Client: How does a helical binder grip a site that mixes exposed proline, tryptophan and isoleucine with charged side chains and bare backbone? My target is a VOC domain-containing protein: MKYGYTIIYVSSVEETLEFYSKAFGFEIKFIHESKAYGELNTGETTLAFASHEMGNMNLGGKYIKASVEAEPFGIELAFVTENVASAFNKAVESGAIPIKEPEEKPWGQLVGYVRAVDGSVIELCSPIGS

My starting minibinder has 68 residues: SNKEMFEEFKNWVKYTYITEEIYIKVAGYAIRKIIKYIKGGSPKDIGKAILFIAFLIYLTIEYIKQNQ

Predicted starting complex, target first:
């Protein structure tokens, strides 16, 4: 079994994909013609977004909608980059909400936190020992 | 503070599965910091060098324990 996808249900798939591309530099893999589903190029596991209409079809609407106006879910997405300070500043300039500025950990990892426009908690971190 | 930094390091080590790759990378980082602070030479720098020496020793002991 492989961990193939993380799918986040959002109010606007296209706007969310554009945000993640601008803020974090991911390429948009595709946006489905319906605009109800789309994917980023995020490496071995695909980060994807679906509309709440798809959430109604797939899950009967039986989930709590993520939002920047509510408390975040107890989930974080961790994006690894060599340039954490630059990535943090770019994310905030692109509309992410800063949670915690990058801090160098004693094990040699720079770690910062932002909140994405869909309400997700994003950890921006360097490789361990860098 | 140095005390707070050491406690944070110990907690990270305690809750991390330390592979050979992680050990080499983190030990390498600690050695680079030791060299940097010895070259600095101030009392504050020497205190930091001693701190990273303690990190290296603690990391090495836990790595050996986890891999026995």
């Amino acid at each position: 079994m492989k961990y193939g996808y993380t799918i986040i249900y959002v109010s606007s798939v296209e706007e969310t994909l554009e945000f993640y591309s601008k803020a974090f530099g991911f390429e948009i893999k595709f946006i489905h013609e319906s605009k109800a589903y789309g994917e980023l190029n995020t490496g071995e596991t695909t980060l994807a977004f679906a509309s709440h209409e798809m959430g109604n079809m797939n899950l009967g609407g039986k989930y709590i909608k993520a939002s920047v106006e509510a408390e975040p879910f107890g989930i974080e997405l961790a994006f690894v980059t060599e340039n954490v300070a630059s990535a943090f500043n770019k994310a905030v300039e692109s509309g992410a909400i800063p949670i915690k500025e990058p801090e160098e950990k004693p094990w040699g990892q720079l770690v910062g936190y932002v909140r994405a426009v869909d309400g997700s908690v994003i950890e921006l971190c360097s490789p361990i020992g860098s | 503070s140095n005390k707070e930094m050491f406690e944070e390091f110990k907690n990270w080590v305690k809750y991390t599965y330390i592979t050979e790759e992680i050990y080499i990378k983190v030990a390498g980082y600690a050695i680079r910091k030791i060299i940097k602070y010895i070259k600095g030479g101030s009392p504050k720098d020497i205190g930091k060098a001693i701190l990273f020496i303690a990190f290296l020793i603690y990391l090495t002991i836990e790595y050996i324990k986890q891999n026995q």

Consultant: It has to cover the greasy groups while leaving the polar ones with partners. Every structure and outcome here is computed, and none is measured. Residues numbered above 100 are the target's; the others I name are the binder's.

Client: Do Glu8Ala and Phe55Leu weaken or strengthen the grip?

Consultant: Neither; the predicted grip is essentially unchanged. In helix 1, Ala8 gives up a salt bridge to Lys105 and only grazes Trp107. In helix 3, Leu55 keeps little of the contact with Pro106. The contacts don't explain why these losses are tolerated. The starting design remains the current lead.

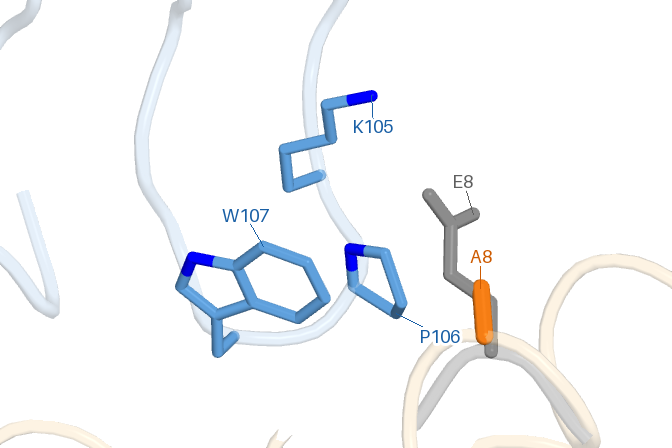
Glu8Ala is shown with the old side chain gray, the new one orange, and target Lys105, Pro106 and Trp107 blue. Dashes in these pictures mark polar contacts in a single prediction; the text counts only contacts that most of the models share.

Client: Can Lys25Gln with Phe52Leu be regarded as beneficial?

Consultant: No, it is predicted to be detrimental. Lys25 in helix 2 only brushes Ile128 and Gly129, as Phe52 in helix 3 does Pro106. The candidate cannot be placed reliably, and such faint contacts leave the cause unclear.

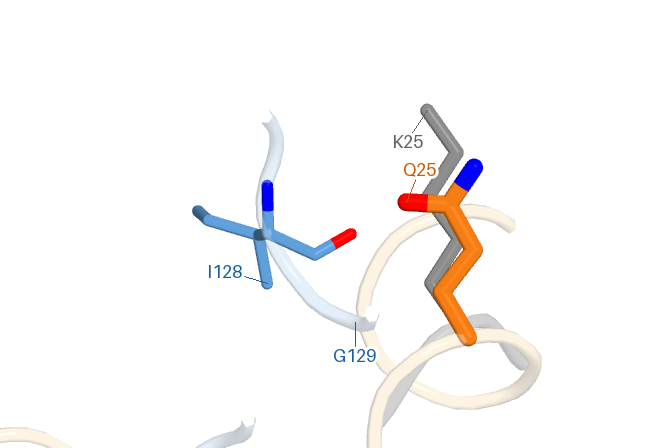
Lys25Gln is shown with target Ile128 and Gly129.

Client: Would Glu8Trp with Val26Thr be a step backward?

Consultant: Yes, predicted binding worsens sharply. Glu8 and helix 2's Val26 both lie against Trp107. No dependable arrangement emerges, but tryptophan cannot keep the Lys105 salt bridge, and threonine may bring an unwelcome hydroxyl to the target's ring.

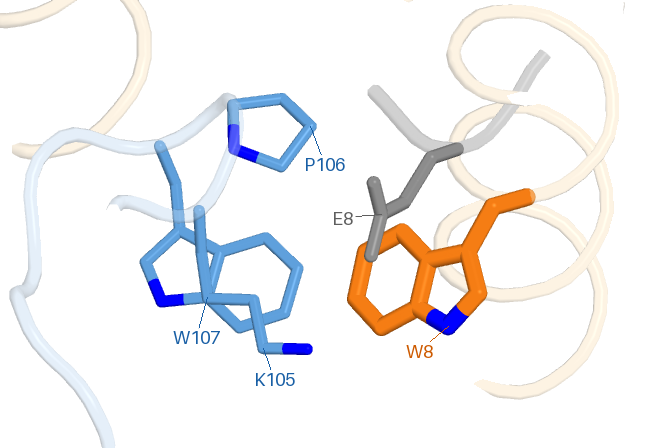
Glu8Trp is shown with target Lys105, Pro106 and Trp107.

Client: Would a candidate with Met5Leu and Trp12Val bind less well than the current lead?

Consultant: Yes, far less well in the predictions. From helix 1, Met5 covers Pro106 while Trp12 spans Trp107 and Ile128. The new contacts are uncertain. Valine may be too small for that span, though either swap could contribute.

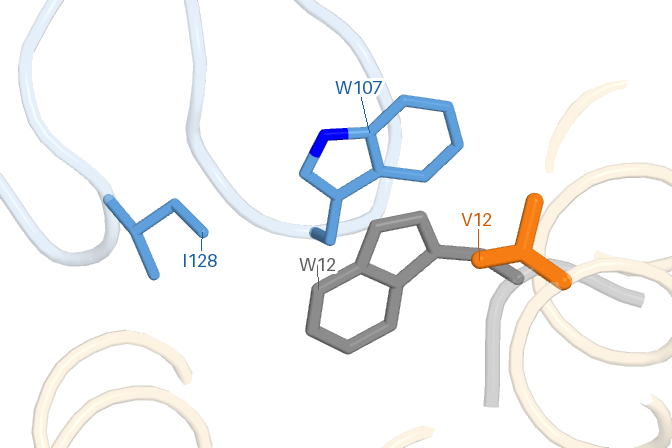
Trp12Val is shown with target Trp107 and Ile128.

Client: Do Lys33Met and Phe55Trp strengthen the hold?

Consultant: No, modelled binding gets weaker. Methionine lacks the charge for helix 2's salt bridge to Glu104, and tryptophan may crowd Pro106 where phenylalanine fits. Without a trustworthy bound structure, both explanations are inferences.

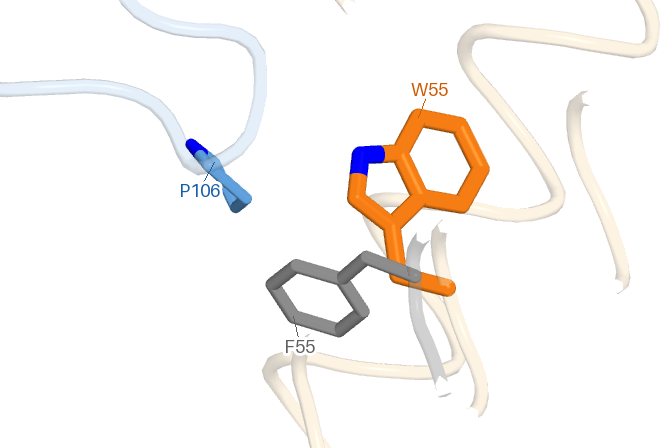
Phe55Trp is shown with target Pro106.

Client: Is Glu8Val with Arg32Ile worth synthesizing for tighter binding?

Consultant: No, it is expected to bind worse. Its placement is unresolved, but these hydrocarbon side chains can replace neither Glu8's bridge to Lys105 nor the hydrogen bond from helix 2's Arg32 to the Gly129 backbone.

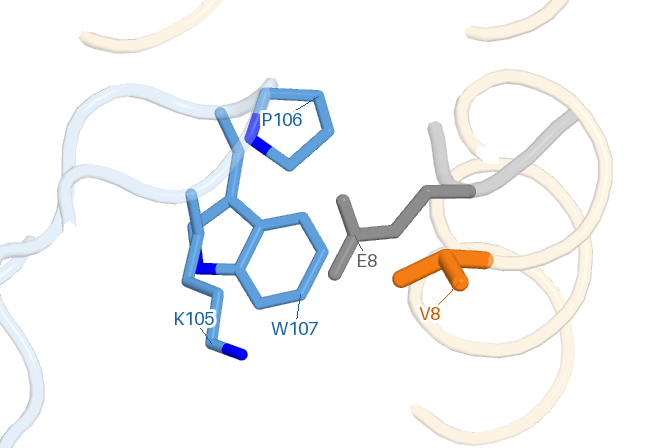
Glu8Val is shown with target Lys105, Pro106 and Trp107.

Client: Do Glu8Ala and Lys25His loosen or tighten the grip?

Consultant: They are predicted to loosen it. The Lys105 bridge goes, and histidine replaces a lysine at the edge of Ile128 and Gly129. Glu8Ala is tolerated alongside Phe55Leu, which casts suspicion on histidine, but neither swap is isolated and the geometry is unsettled.

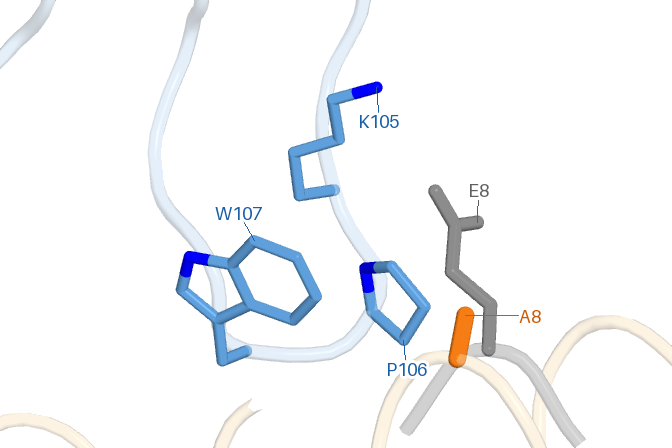
Glu8Ala is shown with target Lys105, Pro106 and Trp107.

Client: Is Val26Thr with Lys33Asp good for engaging the target?

Consultant: No, the computed effect is harmful. Threonine adds polarity where valine meets Trp107, and aspartate could repel Glu104 where lysine attracts it. There is no reliable complex to confirm either idea.

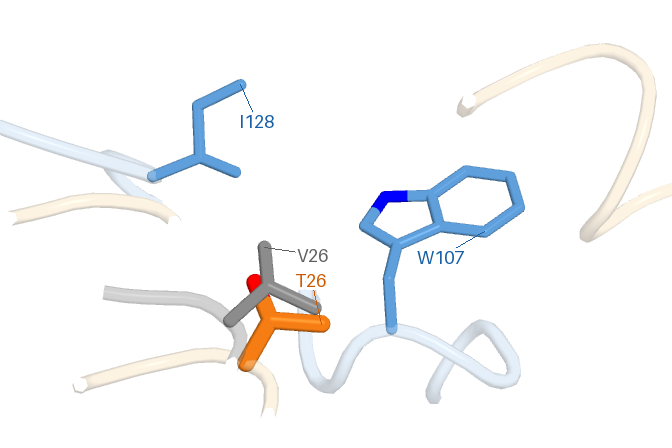
Val26Thr is shown with target Trp107 and Ile128.

Client: Would Glu8Met with Phe9Ser set the binder back?

Consultant: Yes, predicted binding worsens. Helix 1 loses both its charged partner for Lys105 and a ring resting against Pro106 and Trp107. Small, polar serine probably covers them poorly, although how this candidate sits is unclear.

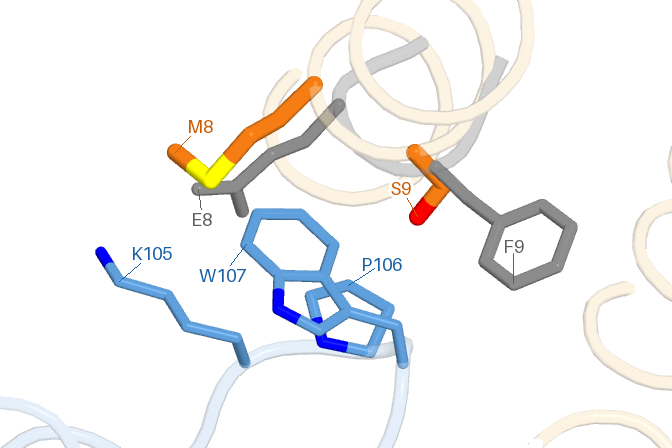
Glu8Met and Phe9Ser are shown with target Lys105, Pro106 and Trp107.

Client: Would Ile22Arg with Lys25Phe bind less well than the current lead, still the starting design?

Consultant: No, it is predicted to bind better. In helix 2, Ile22 has no lasting target contact, whereas Arg22 lies against Gly129 and hydrogen-bonds to its backbone. Phe25 replaces lysine's glancing touch with packing against Gly108 and Ile128. Glycine leaves backbone accessible, which plausibly suits both a donor and a flat ring.

Elsewhere, Thr19 in a binder loop gains packing and a backbone hydrogen bond at Ser130, Glu21 meets Gly129, and Arg32 loses its bond to Gly129. Both swaps carry forward.

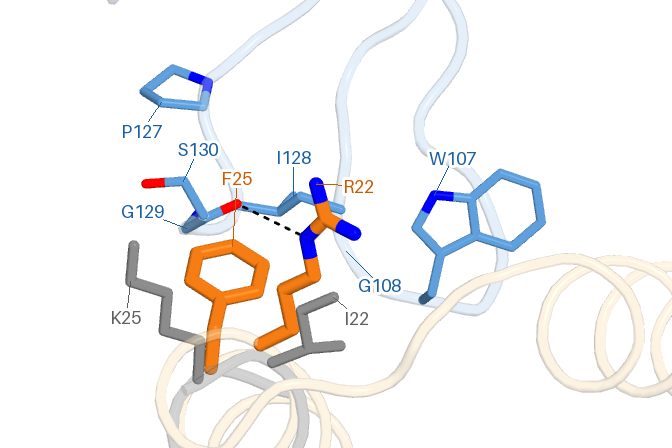
Lys25Phe and Ile22Arg are shown with target residues including Gly108, Ile128, Gly129 and Ser130.

Client: Do Glu8Asp and Glu21Gly strengthen the hold?

Consultant: No, computed binding gets weaker. The shorter Asp8 keeps contact with Pro106 but loses Trp107 and the Lys105 bridge. In the current lead, helix 2's Glu21 rests against Gly129 and hydrogen-bonds to the Ser130 backbone. Glycine scarcely reaches either and may also loosen the helix.

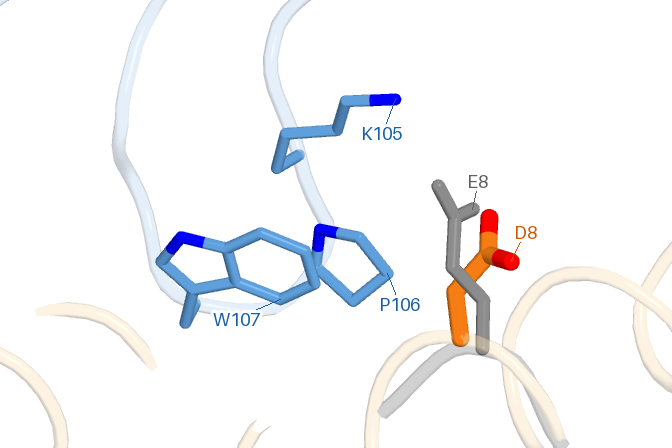
Glu8Asp is shown with target Lys105, Pro106 and Trp107.

Client: Is Glu8Asp with Phe25Val worth making?

Consultant: No, it is expected to bind worse. Asp8 again retains only Pro106, while Val25 reaches Ile128 but not Gly108. Charge and greasiness are preserved, so lost reach at either position seems the likely cause.

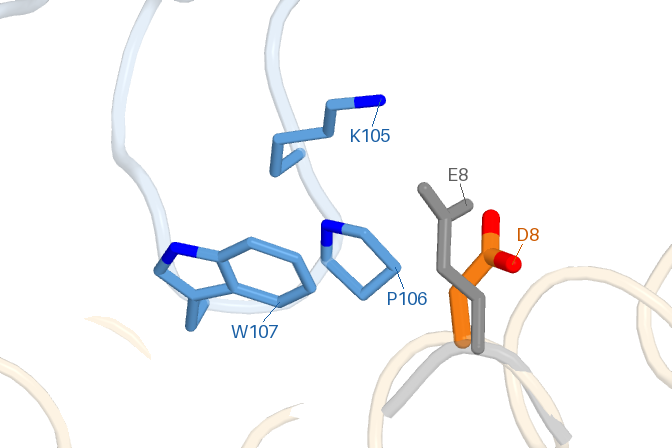
Glu8Asp is shown with target Lys105, Pro106 and Trp107.

Client: Do Trp12Phe and Phe55Met weaken or strengthen the grip?

Consultant: They strengthen it in the predictions. Phe12 still spans Trp107 and Ile128, Met55 still meets Pro106, and Arg22 gains contact with Ile128. A smaller ring and a flexible chain may let the surfaces settle together, though neither earns separate credit. This candidate becomes the current lead.

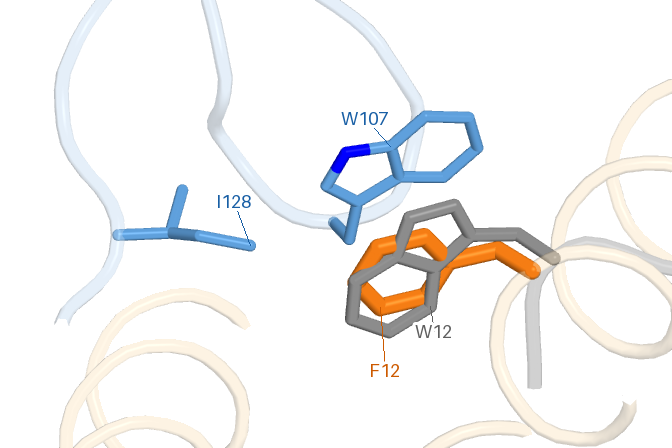
Trp12Phe is shown with target Trp107 and Ile128.

Client: Can Met5Tyr with Gln66Arg be considered beneficial?

Consultant: Yes, it is predicted to be. Tyr5 takes over methionine's contact with Pro106, and aromatic faces often suit proline rings. Position 66 in helix 3 has no consistent target contact before or after, and Tyr29 loses a contact with Pro106. The contacts alone don't explain the gain. Both swaps join the current lead.

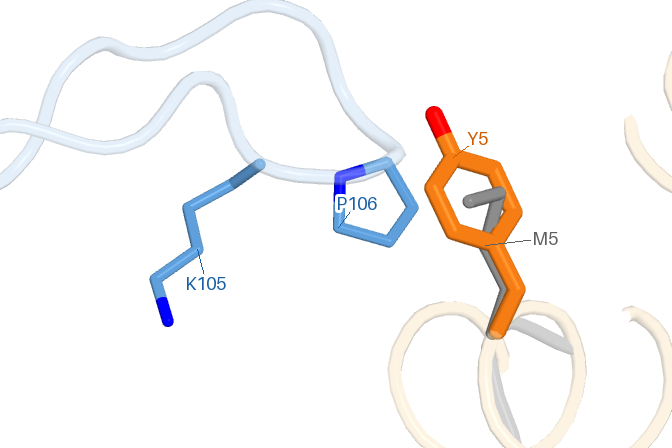
Met5Tyr is shown with target Lys105 and Pro106.

Client: Would Phe9Leu with Thr19Gln be a step backward?

Consultant: Yes, a large one for modelled binding. Yet Leu9 still touches Pro106 and Trp107, and Gln19 keeps the packing and backbone bond at Ser130. Tyr29 even regains Pro106, and Lys33 recovers a Glu104 bridge that the current lead lacks. Nothing there accounts for the drop; perhaps the ring's shape or threonine's compactness matters.

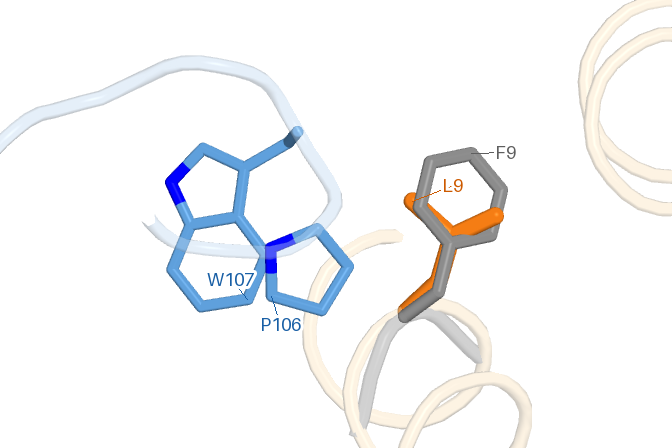
Phe9Leu is shown with target Pro106 and Trp107.

Client: Would Tyr5Trp with Glu21His bind less well than the current lead?

Consultant: Yes, far less well, by prediction. Trp5 still meets Pro106, but His21 loses the Gly129 contact and Ser130 hydrogen bond, merely skimming Ile128 and Ser130. That loss, or tryptophan's bulk, apparently outweighs a restored bridge between Lys33 and Glu104.

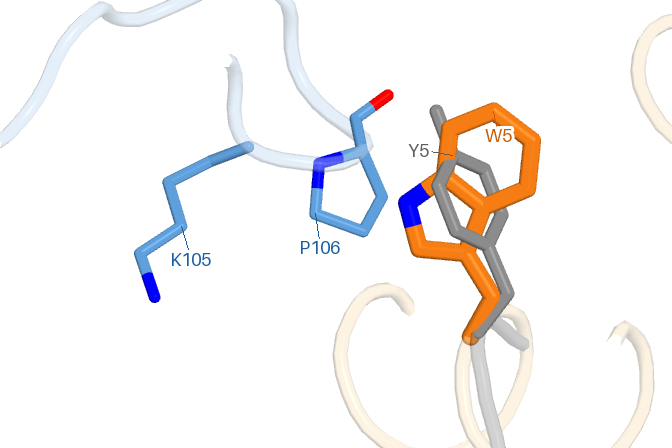
Tyr5Trp is shown with target Lys105 and Pro106.

Client: Which design is best overall?

Consultant: The one carrying Met5Tyr, Trp12Phe, Ile22Arg, Lys25Phe, Phe55Met and Gln66Arg. It is predicted to bind far better than the start, with a confidently modelled interface. Its sequence is: SNKEYFEEFKNFVKYTYITEERYIFVAGYAIRKIIKYIKGGSPKDIGKAILFIAMLIYLTIEYIKRNQ

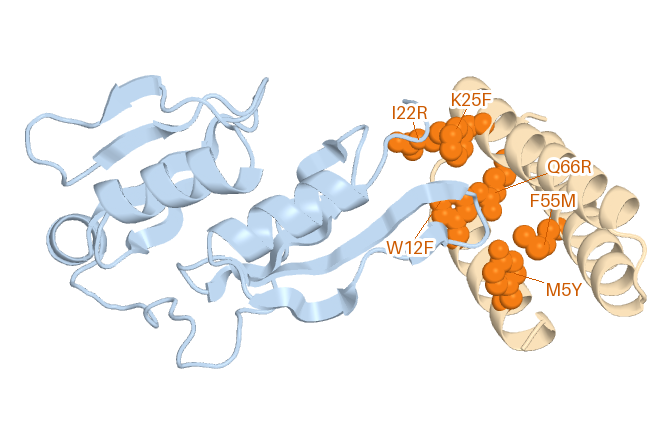
The final complex shows the target pale blue, the binder pale orange, and side chains that differ from the start as orange spheres.

Client: So what does this target want from a binder?

Consultant: The predictions favor a fitted, largely aromatic surface: Tyr5, Phe9 and Met55 around Pro106, then Phe9, Phe12, Val26 and Tyr29 around Trp107, with Phe25 across Gly108 and Ile128. They also favor polar partners with the right reach: Glu8 for Lys105, Tyr29 for Glu104, Arg22 for the Gly129 backbone, and Thr19 and Glu21 for the Ser130 backbone. Salt bridges alone seem less decisive, since the best design does without Lys33's.

They disfavor small or non-aromatic replacements at 9, 12 and 25, threonine at 26, a shortened acid at 8, and giving up Glu21. Bulk alone is no remedy, as every candidate that introduces tryptophan fares worse. Because all the swaps come in pairs, each preference at a single position remains an inference.